A patch of exposed aliphatic side chains poses a problem of shape: it offers a partner grease to bury, but few directional bonds to fix its orientation. The anti-sigma factor antagonist of a Phycisphaerae bacterium presented such a site, with helical leucines and isoleucines bordered by loops and scattered charges. The binder was a nanobody, and each trial applied one or more swaps to the template, the best design so far. All structures and changes in binding described here were computed, not measured.

Target sequence: MTKMLQVDEVGGVIEVGFLEKNILDESNIQQVGEELNAAVEGKPTPQLILDFGNVEHLSSAALGILITMNNRVKDVGGKMCLANIRPQIFEIFKITKLDRIFTVHETAKAAREDLN

Starting nanobody: QVQLAESGGGLVQAGGSLRLSCAASGRLSDFLQMGWFRQAPGKERDFVAGIIIVISEPYYADSVKGRFTITRDNYKNTLYLQMDSLKPEDTAVYYCKGLRYDAYDGEVYDVWGQGTLVTVSS

Numbering runs sequentially along each chain rather than by an antibody scheme. At the start, the binder's CDR1 laid L32 against target I92, I95 and T96, while its Q33 hydrogen-bonded to the backbone of target I95. In CDR2, I52 met target T96 and K97, and V54 sat among target L63, I67, T96 and L98. In CDR3, Y101, A103 and Y104 rested on target I92, S59 and L24, respectively.

In trial 1, the L99→S + Y104→F variant showed greatly reduced predicted binding. In CDR3, L99 had grazed target I95 and Y104 had leaned on target L24. The variant could not be placed reliably, and the loss of leucine bulk could not be separated from that of the tyrosine hydroxyl.

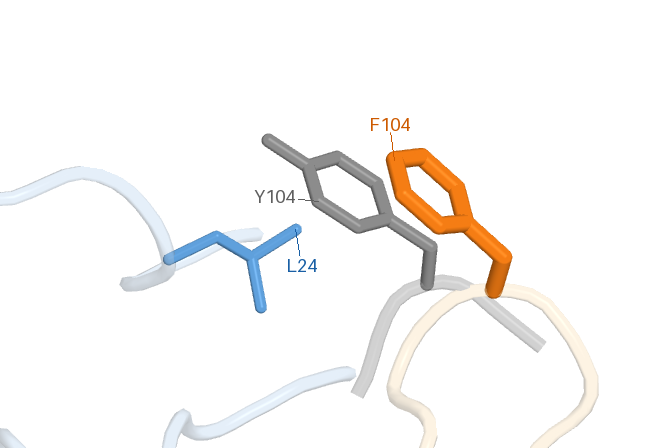
Y104→F beside target L24, with the variant laid onto the template's pose, the old side chain gray, the new one orange and the target blue. In every panel, a dashed line is a polar contact in that particular model; some don't hold up in repeat predictions, and the text doesn't count them.

Modelled with the target in trial 2, the D30→N + L32→S variant seemed a far weaker binder and had no dependable pose. Binder D30 had only brushed target S60, so the likelier cause was putting a small polar serine where L32 had covered the target's isoleucines.

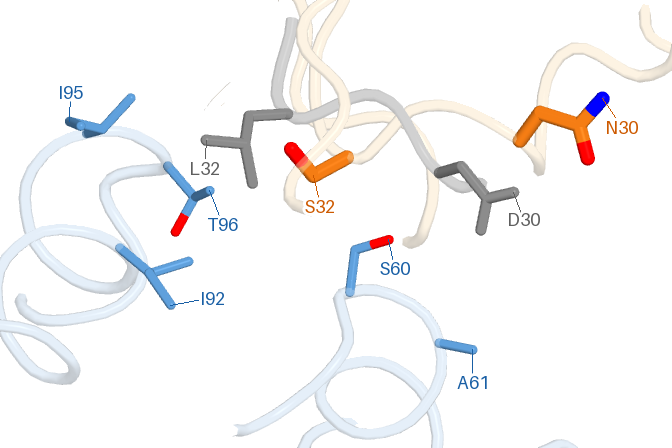
D30→N + L32→S with target S60, A61, I92, I95 and T96.

Bearing V54→L in trial 3, the nanobody was predicted to bind far less strongly. Valine had nestled among target L63, I67, T96 and L98. Leucine is also hydrophobic but longer and differently branched, and it probably overfilled this hollow, although no trustworthy complex was available to confirm a clash.

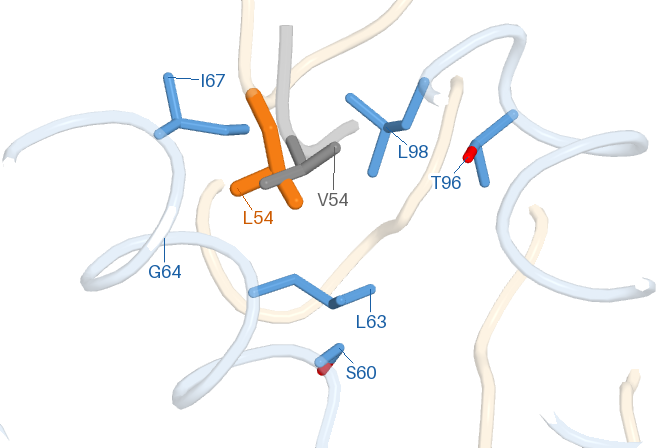
V54→L among target S60, L63, G64, I67, T96 and L98.

By the model's reckoning, the L99→G variant of trial 4 was a weaker binder than the template, and its placement was uncertain. The leucine's marginal contact with target I95 hardly explained this. It may have supported the base of CDR3, which a flexible glycine would loosen.

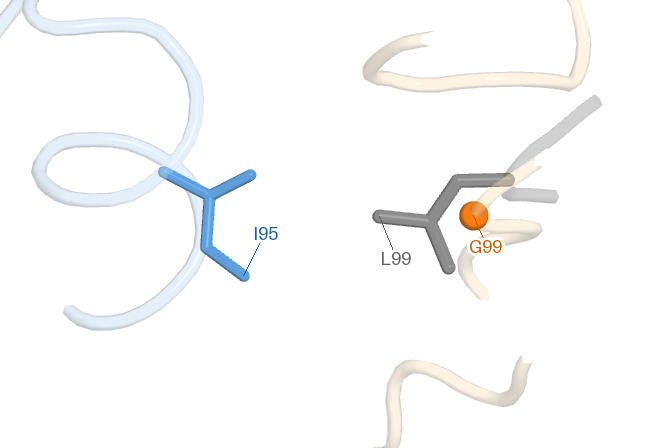
L99→G near target I95.

Trial 5 examined F31→V + L32→I + Y101→K, and the computed result was rough parity with the template. The nanobody adopted a different pose, with I32 against target S60 instead of I92, I95 and T96. Binder K101 lacked the tyrosine's contact with target I92, and position 31 had no lasting partner before or after. The new arrangement apparently offset those losses, but the starting design remained the template.

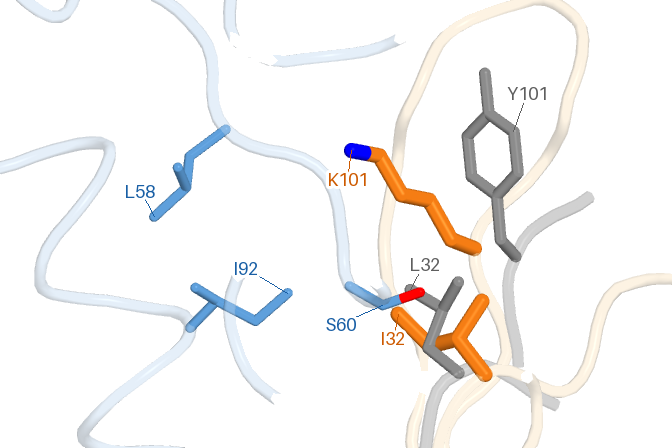
L32→I + Y101→K with target L58, S60 and I92, the old binder laid onto the new pose.

The S29→E variant of trial 6 showed essentially unchanged predicted binding. Either side chain at this CDR1 position only skimmed target S60, so the added charge seemingly had little to act on. Binder V108 settled against target I95 without evident benefit, and the swap was not kept.

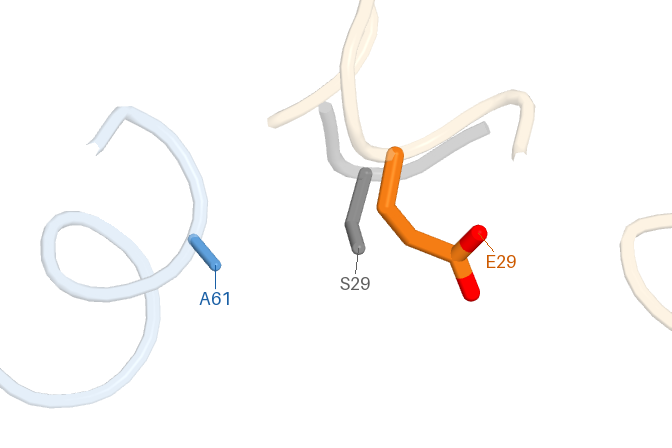
S29→E near target A61.

In the model for trial 7, L32→S + I55→V appeared to bind far more weakly, with no settled pose. In CDR2, I55 had lightly touched target I67, T96, K97, L98 and I101. Shortening it may have mattered, but the recurrence of serine at binder position 32 again suggested a loss of hydrophobic cover.

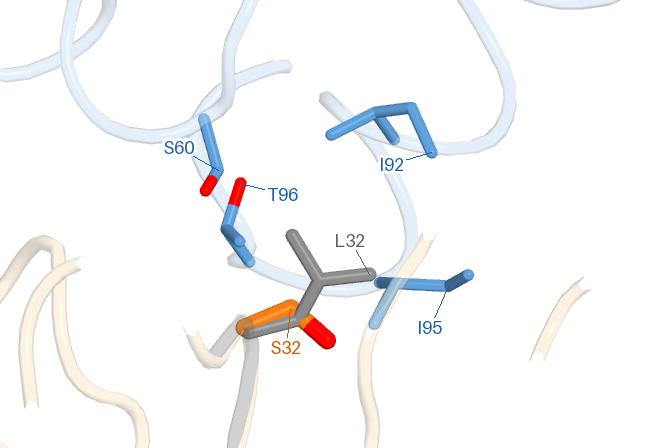
L32→S laid onto the template's pose, with target S60, I92, I95 and T96.

Carrying L32→A alone in trial 8, the nanobody was expected to bind less strongly, and its orientation was unresolved. Alanine is nonpolar but presumably too short to span target I92, I95 and T96. This isolated swap showed that the leucine mattered in its own right.

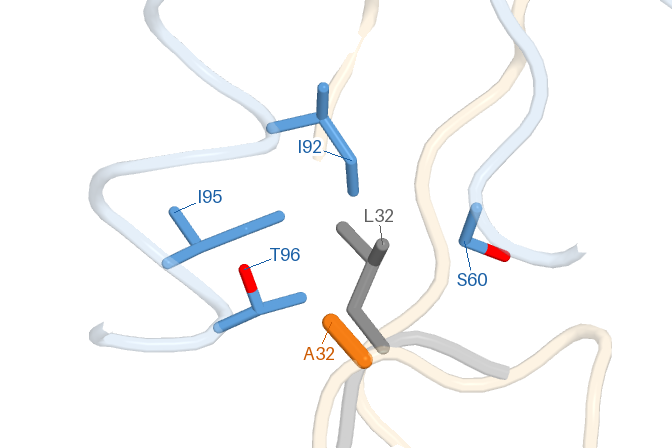
L32→A with target S60, I92, I95 and T96.

The model judged V108→K, in trial 9, a stronger binder than the template. This CDR3 valine had scarcely reached target I92, whereas lysine lay across both I92 and I95. Lysine carries its charge at the end of a hydrocarbon chain, which probably extended the nonpolar cover while leaving the amine in water. The variant became the template.

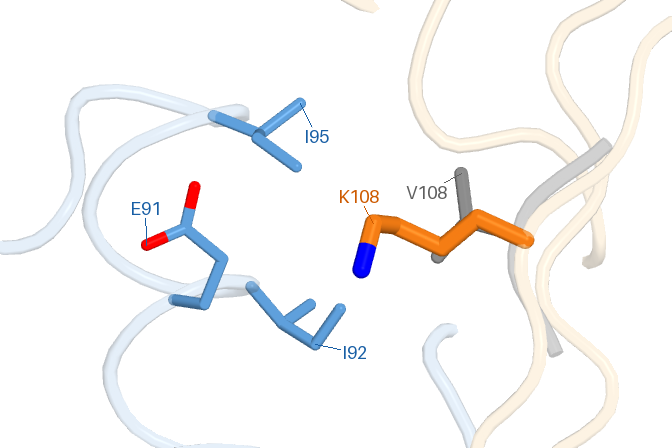
V108→K with target E91, I92 and I95.

Binding was computed for L99→R + Y101→F + K108→R in trial 10, and the result was a large loss. The original side chains had all lain on or near target I92 and I95. Bulky guanidinium groups may have suited that greasy surface poorly, but with no credible pose, and a hydroxyl also removed, the cause stayed open.

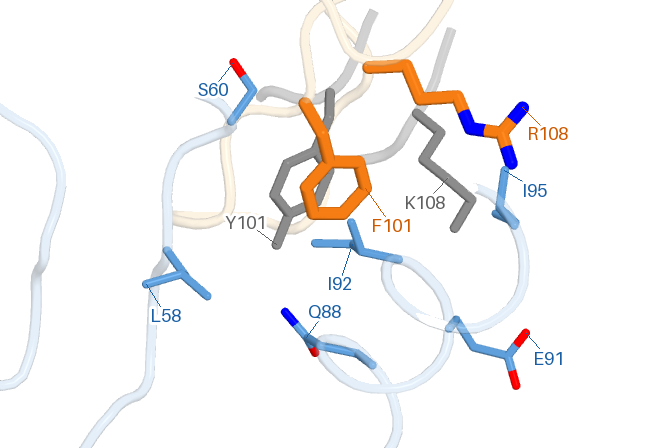
Y101→F + K108→R with target L58, S60, Q88, E91, I92 and I95.

In trial 11, the F31→Q + I52→Y + Y101→M variant showed sharply reduced predicted binding. Binder M101 still met target I92, and Q31 gave up only a faint touch on target S60. However, Y52 retained target K97 without T96, binder V54 also lost T96, and the backbone hydrogen bond that the template's A103 made to target H57 disappeared. The large ring at position 52 plausibly disturbed the seating of CDR2, though it was not tested alone.

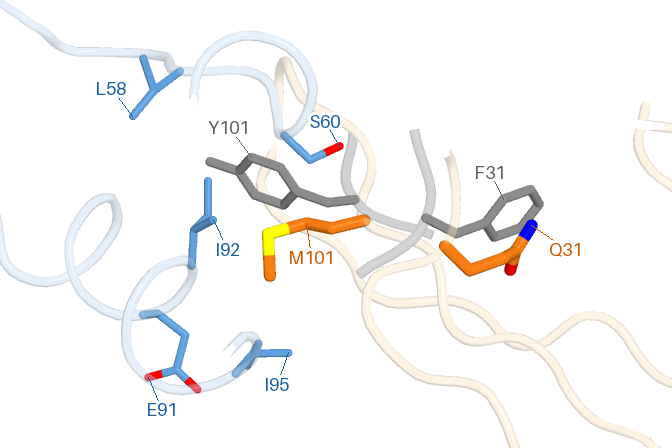
F31→Q + Y101→M with target L58, S60, E91, I92 and I95.

The V54→Y + Y104→Q + K108→F variant, modelled in trial 12, seemed a much weaker binder and lacked a convincing pose. It altered the residues facing the target's hollow, its L24 and its I92 and I95 all at once. Tyrosine was unlikely to fit where leucine had already fared badly, but any of the swaps could have contributed.

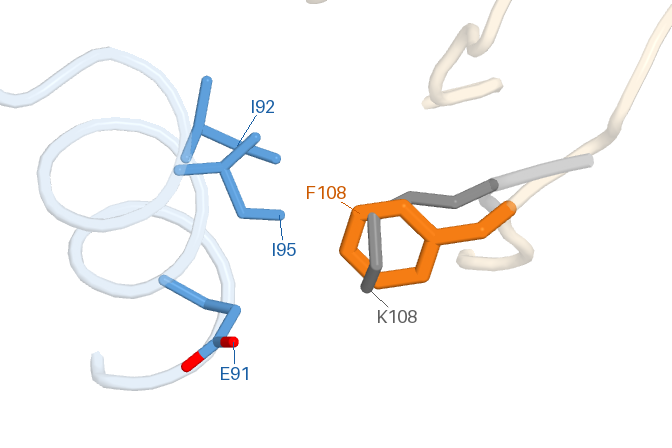
K108→F laid onto the template's pose, with target E91, I92 and I95.

With R27→N + K108→I in trial 13, the nanobody was predicted to bind about as strongly as before. CDR1 lost the salt bridge from R27 to target E26, and I108 reached target I92 but not I95. Binder A103 lost its bond to target H57, while Y101 gained a hydrogen bond to the backbone of target L58, perhaps in compensation. The template was retained.

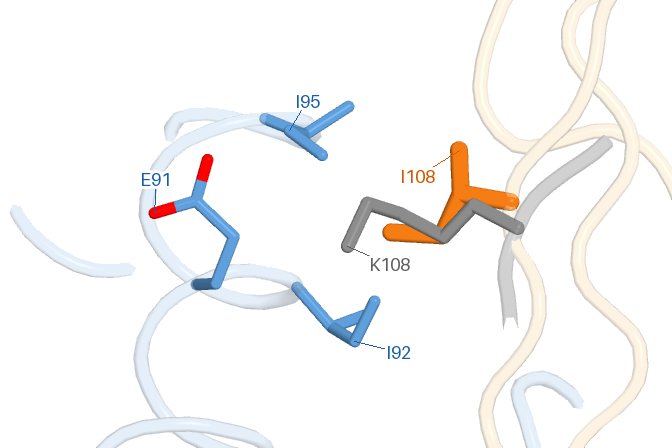
K108→I with target E91, I92 and I95.

By the model's estimate, Y104→Q in trial 14 gave a weaker binder than the template. Glutamine preserved the backbone hydrogen bond to target H57 and rested against that residue, but abandoned target L24. New contacts from binder L32 to target S60 and from binder Y101 to target Q88 did not make up the difference, suggesting that the ring's cover of L24 was valuable.

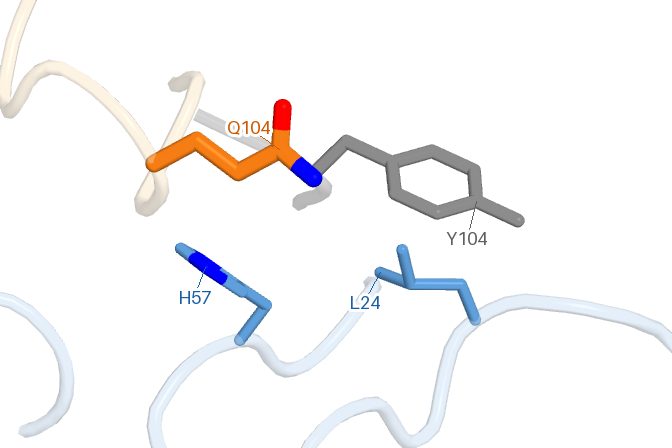
Y104→Q with target L24 and H57, the old binder laid onto the new pose.

Trial 15 examined P58→T + R100→Y, and the prediction was a gain over the template. Neither position, in CDR2 and CDR3 respectively, held a persistent target contact before or after. Elsewhere, binder L99 closed onto target I95 and binder K108 formed a salt bridge with target E91. The effect was presumably indirect, through loop conformation, and could not be assigned to either swap. Both were carried forward.

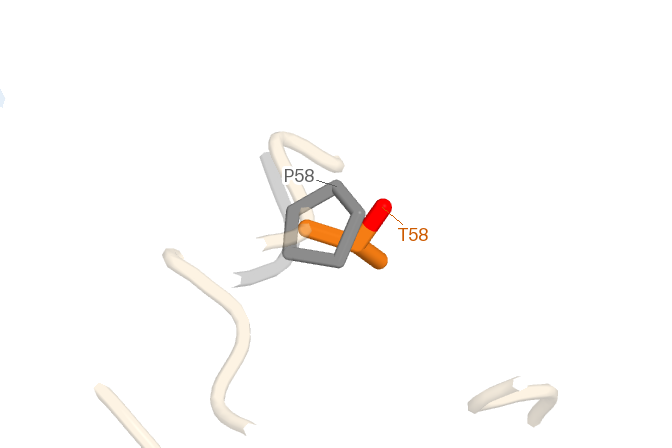
P58→T, with no target residue near enough to be drawn.

The L32→P variant of trial 16 showed much poorer predicted binding and no well-defined complex. Proline lacks the reach that leucine had over target I92, I95 and T96, and its ring may also have distorted the CDR1 backbone.

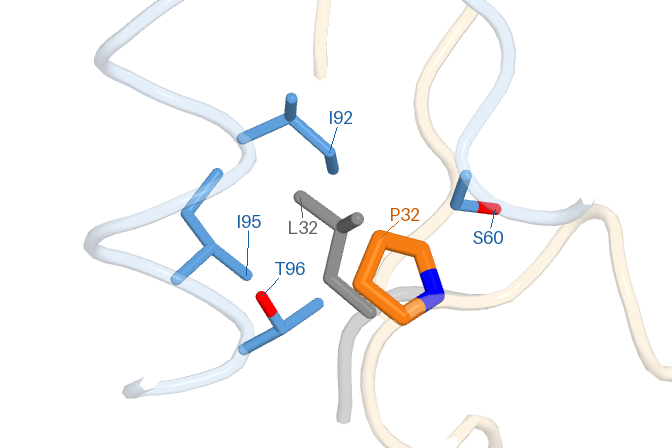
L32→P with target S60, I92, I95 and T96.

As modelled in trial 17, S29→N + Y101→G + Y104→F seemed a far weaker binder, again of uncertain placement. Binder S29 had been peripheral, near target S60, whereas glycine removed the ring lying on target I92. Phenylalanine at binder position 104 had now accompanied two large losses, but never alone, so the hydroxyl's role remained unproven.

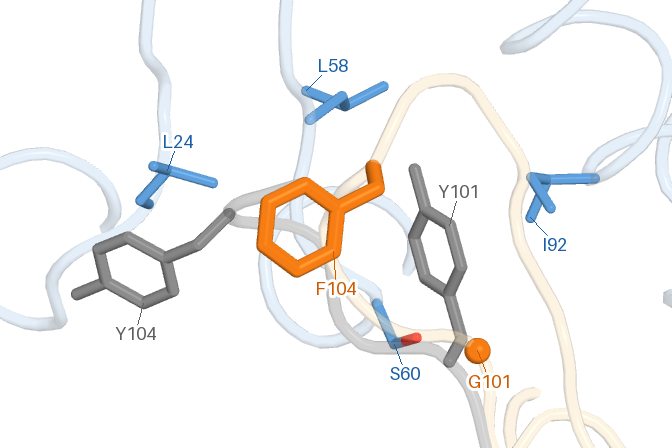
Y101→G + Y104→F laid onto the template's pose, with target L24, L58, S60 and I92.

Bearing G106→L in trial 18, the nanobody was predicted to bind more strongly. This CDR3 glycine had hardly touched target H57, and leucine supplied a side chain to press against it. The newly covered surface apparently outweighed the loosening of binder L99 from target I95, and the swap joined the template.

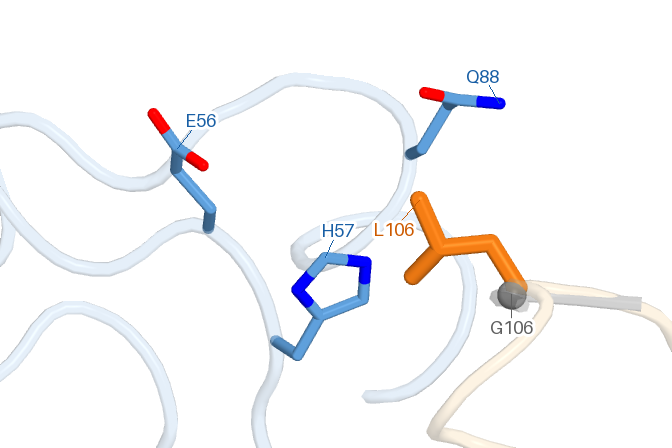
G106→L with target E56, H57 and Q88.

By the model's reckoning, D30→S + Q33→K + D105→R in trial 19 made a stronger binder than the template, which it replaced. Binder K33 stayed against target I95 but lost the glutamine's hydrogen bond, S30 only brushed target S60, and position 105 in CDR3 still had no regular partner. These contacts did not explain the gain. Each swap made the nanobody more positive, which may have suited the glutamates around the site.

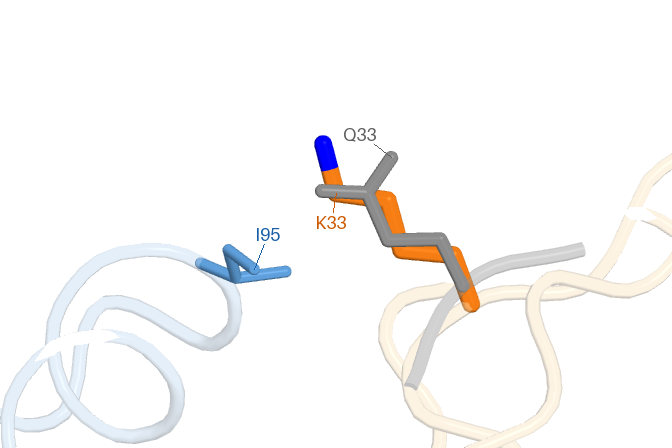
Q33→K beside target I95.

That variant was the best overall and was predicted to bind far better than the start. It carried D30→S + Q33→K + P58→T + R100→Y + D105→R + G106→L + V108→K.

Final nanobody: QVQLAESGGGLVQAGGSLRLSCAASGRLSSFLKMGWFRQAPGKERDFVAGIIIVISETYYADSVKGRFTITRDNYKNTLYLQMDSLKPEDTAVYYCKGLYYDAYRLEKYDVWGQGTLVTVSS

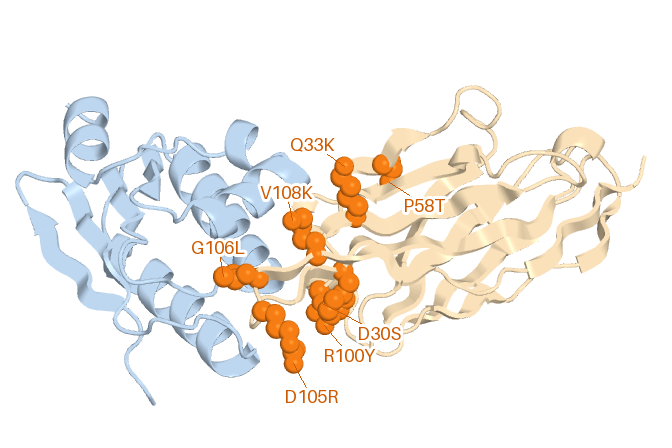
The whole final complex, with the target pale blue, the binder pale orange and the side chains that differ from the start as orange spheres.

For this target, the predictions favored a closely fitted hydrophobic center: binder L32 over target I92, I95 and T96, a compact V54 in the hollow beside target L63 and I67, and I52 against target T96 and K97. In CDR3 they favored Y101 on target I92, Y104 on target L24, leucine at 106 on target H57, and lysine at 108, whose chain covered the isoleucines while its charge met target E91. Salt bridges from binder R27 and E57 to target E26 and K97 completed the rim, although neither was shown to be essential.

The predictions disfavored small residues or proline at binder position 32, larger side chains at 54, glycine at 99 and glutamine at 104. They favored preserving the size and shape of the central side chains while adding reach, and possibly positive charge, around them.